The starting design is a 93-residue minibinder that wraps around a PqqD family protein from Adlercreutzia. Every structure and outcome here is computed, and none comes from a binding experiment.

Target, possibly one domain of the protein: MKTRSLAPGAYLARSGQGVSLYDADGKCFAMNKMGGSILALALTGLSAEGIADALRHYFNGTPTQSRDEVAAWLDEMEASGFLNS

Starting design: SRGEAVIGLELGPPGSGLIVILMDDPEEAERIQRRIDAAPPEEARRIIIEKLLRLFAESPEEVIRPSPPREDEQSEEERERVARERREFAERQ

The two are predicted to dock like this:
């Protein structure tokens, strides 16, 4: 299991029904609660499958992302510089 | 009180990243922050992230897909608030 971290100097804050991610320069990037949930769960060291399982647990009764969809989204977050592995 | 309360966790040495959750209930925020402060690092992460997920699950709004992060222009007032929150939490550590 690989530990993930936010980019250096980053700040993650809950904002209403979503998440604001502030980078070291103070730029703000907004995402919805599903994006914020996946990001936050990734910081606990869960695998993409573990994250998908956790989403099903917390959002019972609502369709959630599969392992493959979670993995693809996390890859995009890393490519964009929001997550480091 | 201000009507806003926070819980927070620094993810390592100062500057390594910070998670902050705005909360409506100051007493609950104090209780959770005490649990975070008393816990080992891995458990502290679990506590704050579990709270975040439960708050999102309580929302009446449905969310099916994660949105891509979008740059959001913030007011000067909002910028100052965020900077203050970062400083106040860092000083508690």
């Amino acid at each position: 299991m690989k530990t993930r971290s936010l980019a250096p100097g980053a700040y993650l804050a809950r904002s209403g029904q979503g998440v604001s991610l502030y980078d070291a320069d103070g730029k703000c990037f907004a995402m919805n609660k599903m994006g914020g949930s996946i990001l936050a769960l990734a910081l606990t060291g869960l695998s993409a499958e573990g994250i998908a399982d956790a989403l099903r647990h917390y959002f019972n009764g609502t369709p959630t992302q599969s392992r493959d969809e979670v993995a693809a989204w996390l890859d995009e977050m890393e490519a964009s510089g929001f997550l480091n592995s | 009180s201000r009507g806003e309360a926070v819980i927070g966790l620094e993810l390592g040495p100062p500057g390594s990243g910070l998670i902050v959750i705005l909360m409506d209930d100051p007493e609950e925020a104090e209780r959770i922050q005490r649990r975070i402060d008393a816990a080992p690092p891995e458990e502290a992460r679990r506590i704050i992230i579990e709270k975040l997920l439960r708050l999102f699950a309580e929302s009446p709004e449905e969310v099916i897909r994660p949105s891509p992060p979008r740059e959001d222009e913030q007011s000067e007032e909002e910028r100052e608030r965020v900077a203050r929150e970062r400083r106040e939490f860092a000083e508690r550590q």

The binder's second strand pairs with the target strand around L12 and R14, while its second helix lies against target L41, Y58 and F59. A long binder loop then runs past target W73 and C28, and the third helix meets target Y11 and Y22. Each round makes swaps in the template, the best binder so far.

Problem: What does G15I/L55Y do to the starting design?

Solution: Predicted binding is reduced. Loop residue 15 trades a backbone hydrogen bond with target G9 for contact with target T44, while helix residue 55 stays against target R14. Losing glycine's flexibility may strain the loop, but either swap could be responsible.

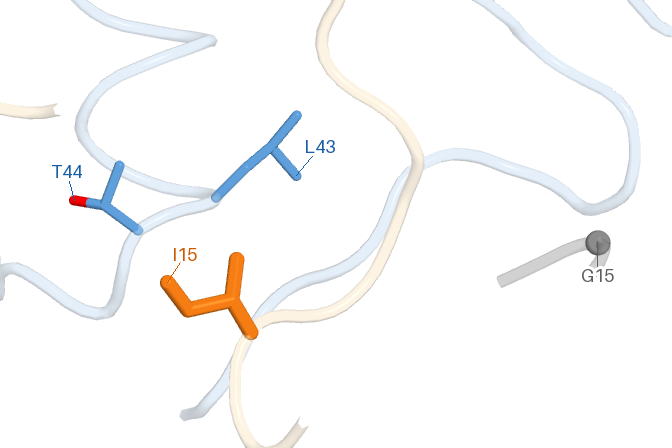
G15I near target L43 and T44, with the old binder overlaid on the new pose, the old residue gray, the new orange and the target blue. Dashes in these pictures mark polar contacts in a single prediction; a bond that most other predictions lack is treated as absent in the text.

Problem: How does V20F/P69E fare?

Solution: It scores about level with the template. Strand residue 20 keeps its backbone pairing and touches target A13 instead of Y11. Loop residue 69 leaves target M31, M77 and F82 but gains backbone hydrogen bonding with target N32, perhaps an even trade.

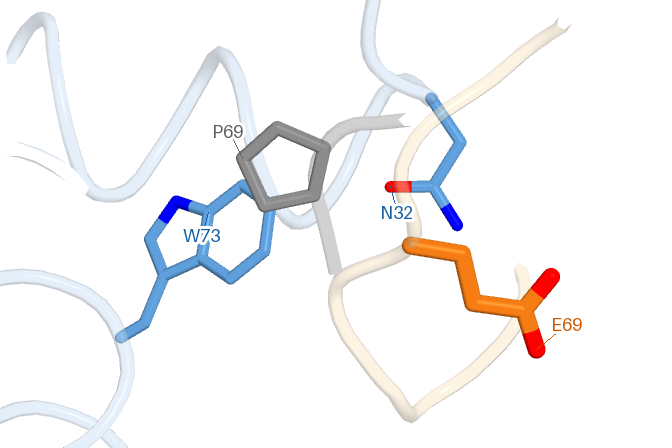
P69E beside target N32 and W73, with the old binder overlaid.

Problem: Does P40S matter?

Solution: Predicted binding is essentially unchanged. Neither proline nor serine makes lasting contact with the target from this loop position.

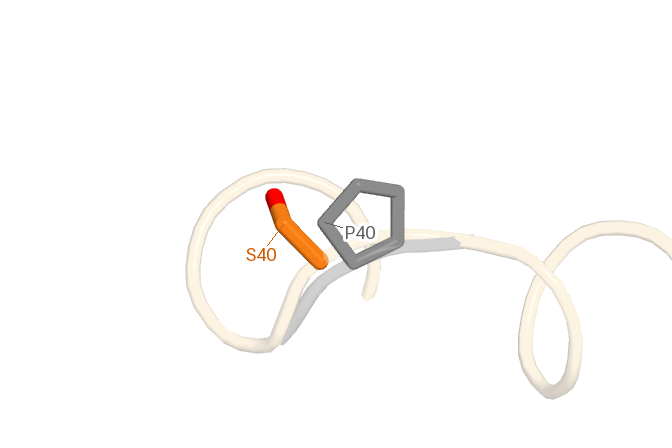
P40S, with no target residue close enough to show.

Problem: What about R70K?

Solution: The predicted effect is neutral. This loop residue holds target A30 through its backbone, and lysine preserves both that bond and the positive charge.

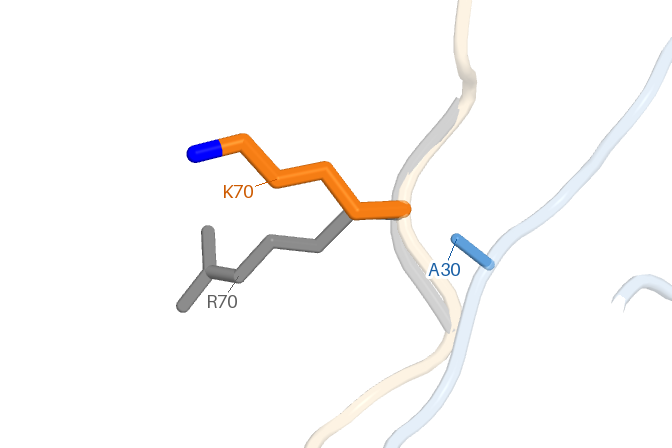
R70K beside target A30.

Problem: What follows from Q74S?

Solution: Predicted binding stays about the same. The shorter serine loses this loop position's contact with target C28, which appears dispensable.

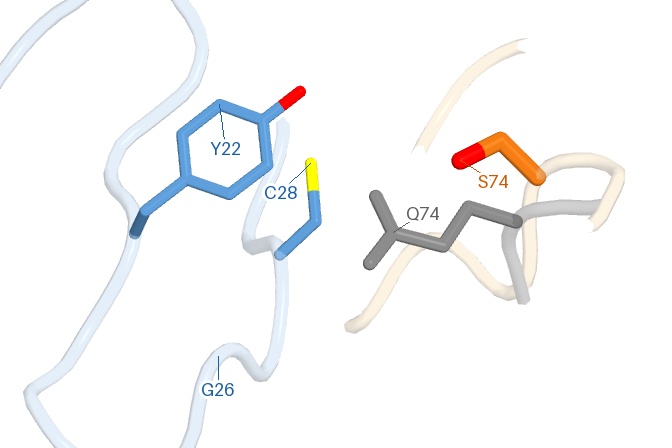
Q74S near target Y22, G26 and C28.

Problem: How does L53K/E71K compare?

Solution: It scores far below the template. Helix residue L53 nestles among target S37, L41, Y58 and F59, whereas lysine retains only Y58. Loop residue 71 still touches target F29. A charge in the largely hydrophobic helix site is the likelier culprit, though the round does not separate the swaps.

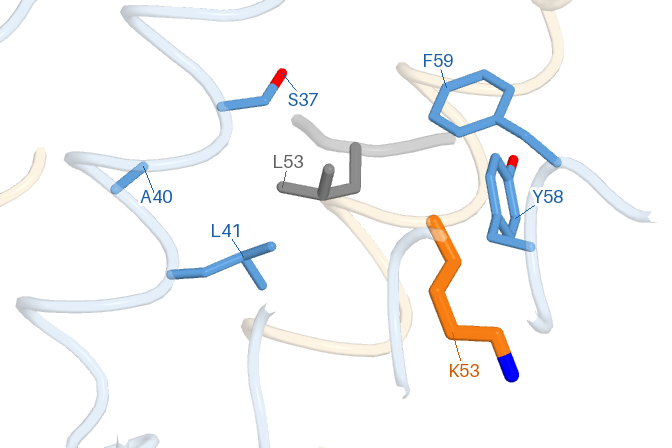
L53K among target S37, L41, Y58 and F59.

Problem: What happens with V20E/V82I?

Solution: The predicted effect is strongly negative. Binder E20 loses its backbone bond to target R14, and binder I21 and L22 also let go of that arginine. In the third helix, I82 keeps valine's contacts with target Y11 and Y22. This suggests that glutamate unsettles the strand pairing.

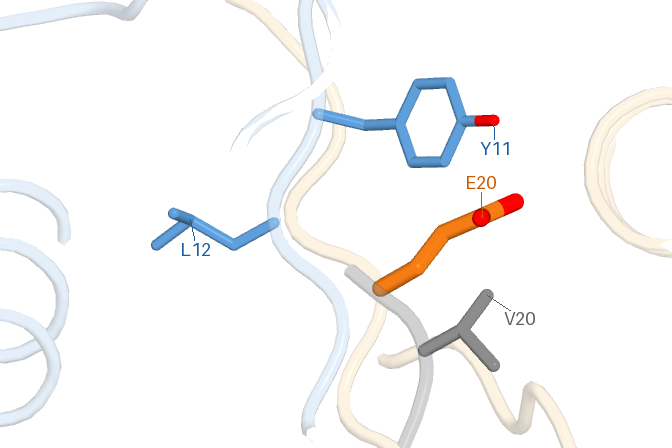
V20E beside target Y11 and L12.

Problem: Where does D72M land?

Solution: It is a poorer predicted binder. Methionine keeps this loop position's contacts with target C28 and A30, so they do not explain the drop. Elsewhere, the binder strand loses hydrogen bonds to target A10 and R14.

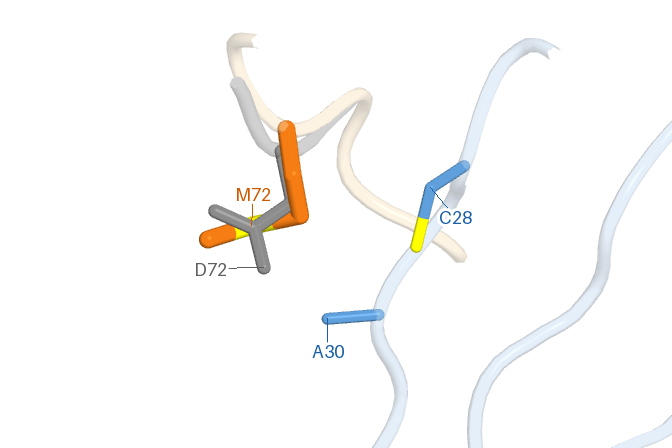
D72M beside target C28 and A30.

Problem: What is the effect of L55F/E71L?

Solution: The pair is predicted to weaken binding. Binder F55 still rests on target R14, and L71 touches target K27 as well as F29. However, binder R45, L52 and L53 lose contacts, so the bulkier ring may disturb how their helix sits. Both rounds with an aromatic at 55 fare poorly, but neither tests it alone.

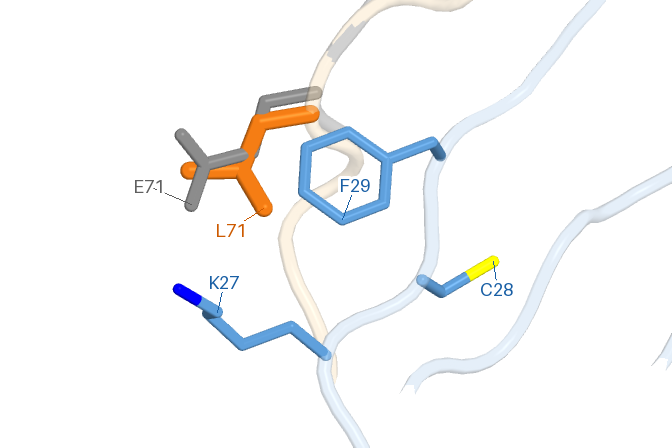
E71L near target K27, C28 and F29.

Problem: How does E50W do?

Solution: Predicted binding is reduced. Tryptophan lies against target Y58, as glutamate does, but its helix neighbour L53 loses target F59. The large ring may crowd that patch.

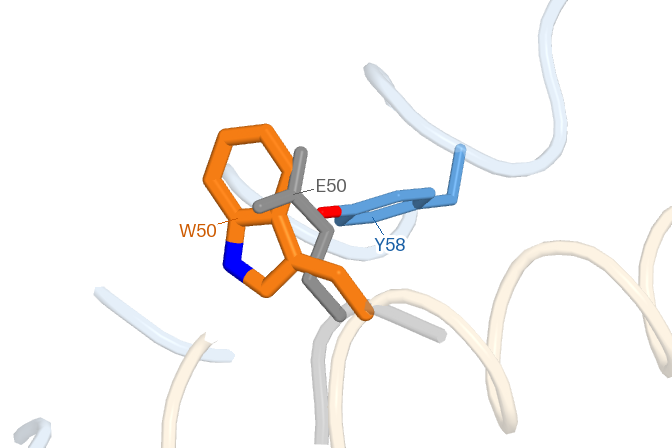
E50W beside target Y58.

Problem: What comes of E71A/R86M?

Solution: It roughly ties with the template. Even alanine at 71 reaches target F29. In the third helix, M86 stays on target Y11 but lacks arginine's hydrogen bond to the target G9 backbone. A new bond from binder E78 to target S15 may compensate.

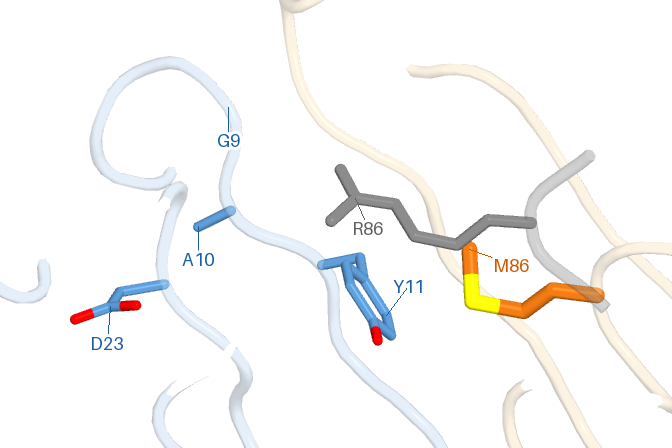
R86M near target G9, A10, Y11 and D23.

Problem: And R86F?

Solution: The predicted effect is neutral. Phenylalanine makes no persistent target contact, which suggests that arginine's hold on target G9 and Y11 contributes little.

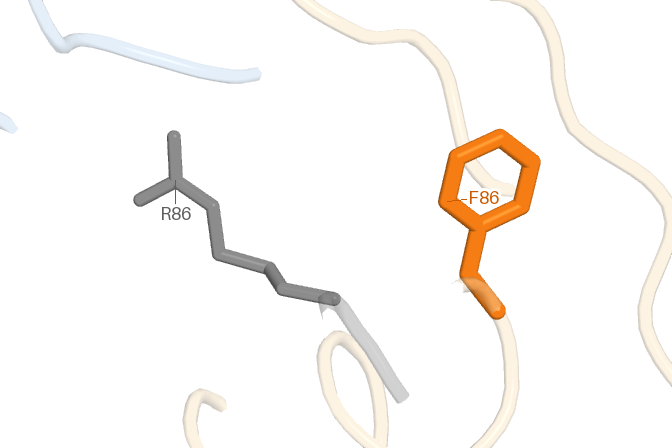
R86F, with the old binder overlaid and no target residue near enough to draw.

Problem: Does V63Y make a difference?

Solution: Predicted binding is about unchanged. This loop residue leaves target K33 and M34 to touch target P63 and hydrogen bond with target Q65, apparently a comparable arrangement.

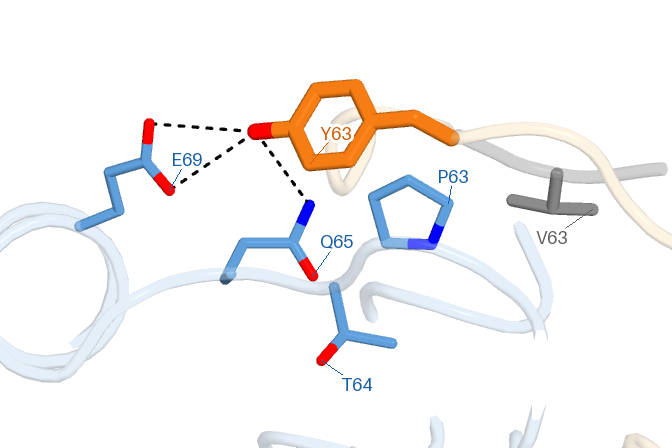
V63Y near target P63, T64, Q65 and E69, with the old binder overlaid.

Problem: What does I21D/V82Y bring?

Solution: Predicted binding is sharply reduced. Binder D21 forms a salt bridge with target R14, where isoleucine simply rests, and Y82 keeps contact with target Y11 and Y22. Yet the binder shifts, losing backbone bonds to target G9 and A10. Aspartate's poor fit in strands or tyrosine's bulk could be the cause.

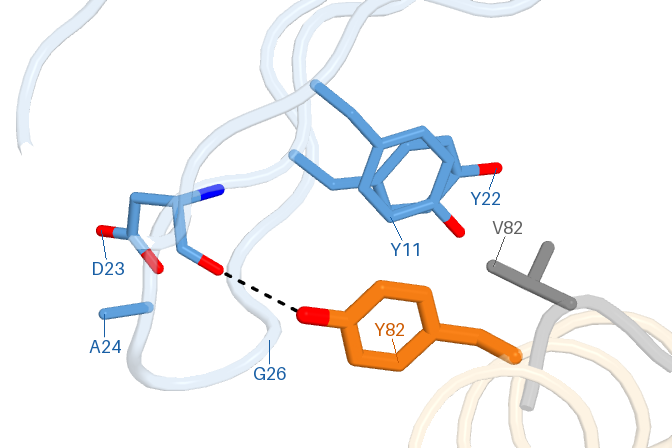
V82Y near target Y11, Y22 and D23.

Problem: How does V82I behave alone?

Solution: It scores about the same as the template. Isoleucine keeps target Y22 while losing Y11. That tolerance points to V20E as the main liability in V20E/V82I.

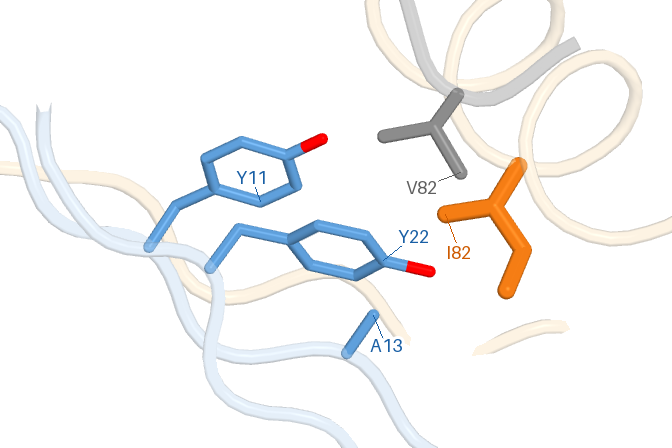
V82I near target Y11, A13 and Y22.

Problem: What results from F56N/S67V?

Solution: Predicted binding is improved, and this becomes the template. Helix residue F56 lies against target R14, G18, V19, K33 and F59. Asparagine instead hydrogen bonds to target R14, S37 and the K33 backbone, so a small amide plausibly suits this polar spot. Loop residue V67 gives up serine's side-chain bond to target N32 but keeps its backbone bond and packing there. This round cannot divide the credit.

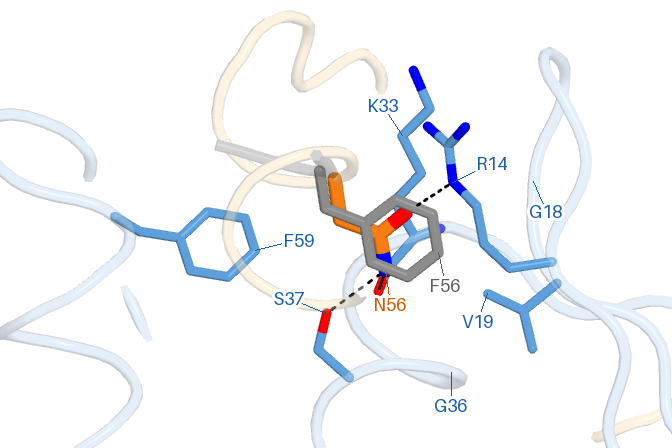
F56N among target R14, K33, S37 and F59.

Problem: Where does D72R land?

Solution: It scores above the template and is carried forward. Arginine keeps the backbone bond to target C28 and contact with A30, adding packing against C28 and a hydrogen bond to target S20. Since methionine fares poorly here, albeit in the earlier template, the polar tip probably matters beyond length alone.

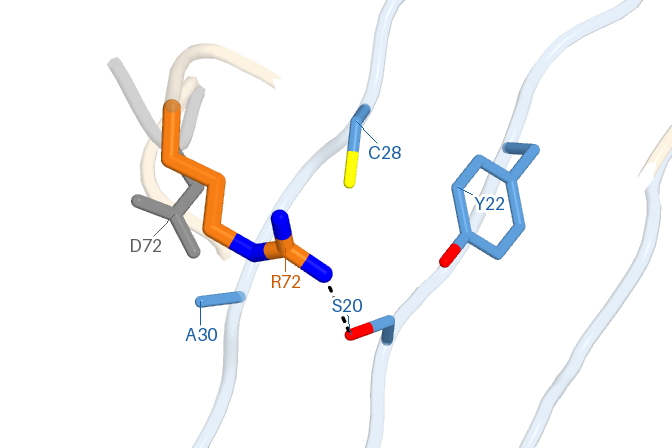
D72R near target S20, Y22, C28 and A30.

Problem: How does I49V/V67S compare?

Solution: Predicted binding is essentially unchanged, so the template stays. Helix residue V49 loses target L43 but keeps A40, L41 and T44, while binder S67 regains its bond to the target N32 backbone. This hints that F56N drives the F56N/S67V gain, although I49V clouds the comparison.

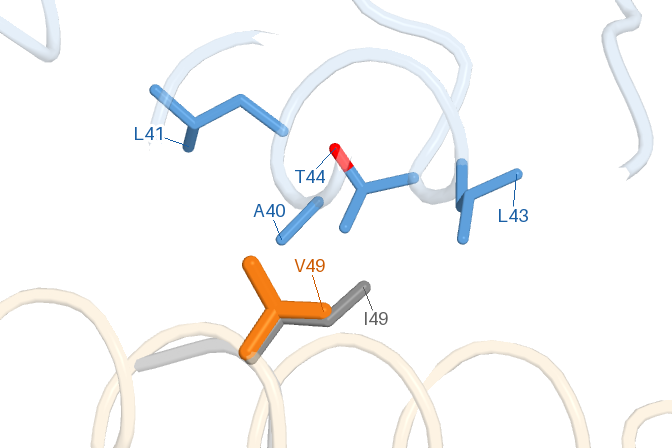
I49V among target A40, L41, L43 and T44.

The best design carries F56N/S67V/D72R and is a far better predicted binder than the start, with a confidently modelled interface.

Best design: SRGEAVIGLELGPPGSGLIVILMDDPEEAERIQRRIDAAPPEEARRIIIEKLLRLNAESPEEVIRPVPPREREQSEEERERVARERREFAERQ

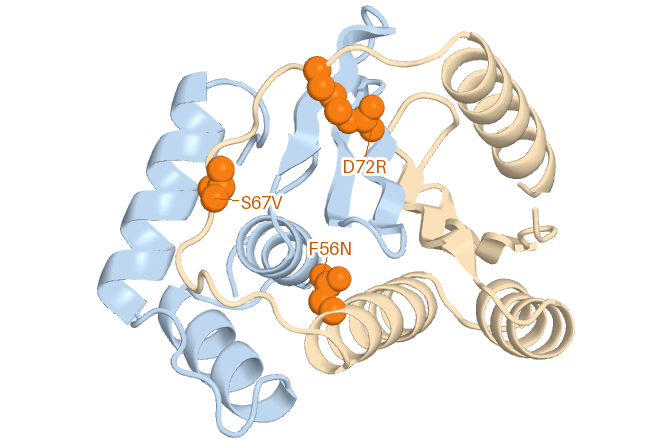
The final complex, with the target pale blue, the binder pale orange and the changed side chains as orange spheres.

The predictions favor a binder whose strand at 18 to 22 stays paired with target A10, L12 and R14, with hydrophobic side chains at 20 and 21. On the helix, they favor aliphatic residues at 49 and 53 against target L41, and probably a small polar residue at 56 to bond with target R14 and S37. In the long loop, they favor arginine at 72, reaching target S20, while binder P66 remains against target W73, though it is never varied. Binder positions 40, 63, 70, 74 and 86 tolerate the swaps tried, and 82 accepts isoleucine.

The predictions argue against tryptophan at binder position 50, methionine at 72 and glutamate at 20. With less certainty, because the swaps come in pairs, they also discourage replacing G15 or placing aspartate at 21, lysine at 53 or aromatic rings at 55 and 82.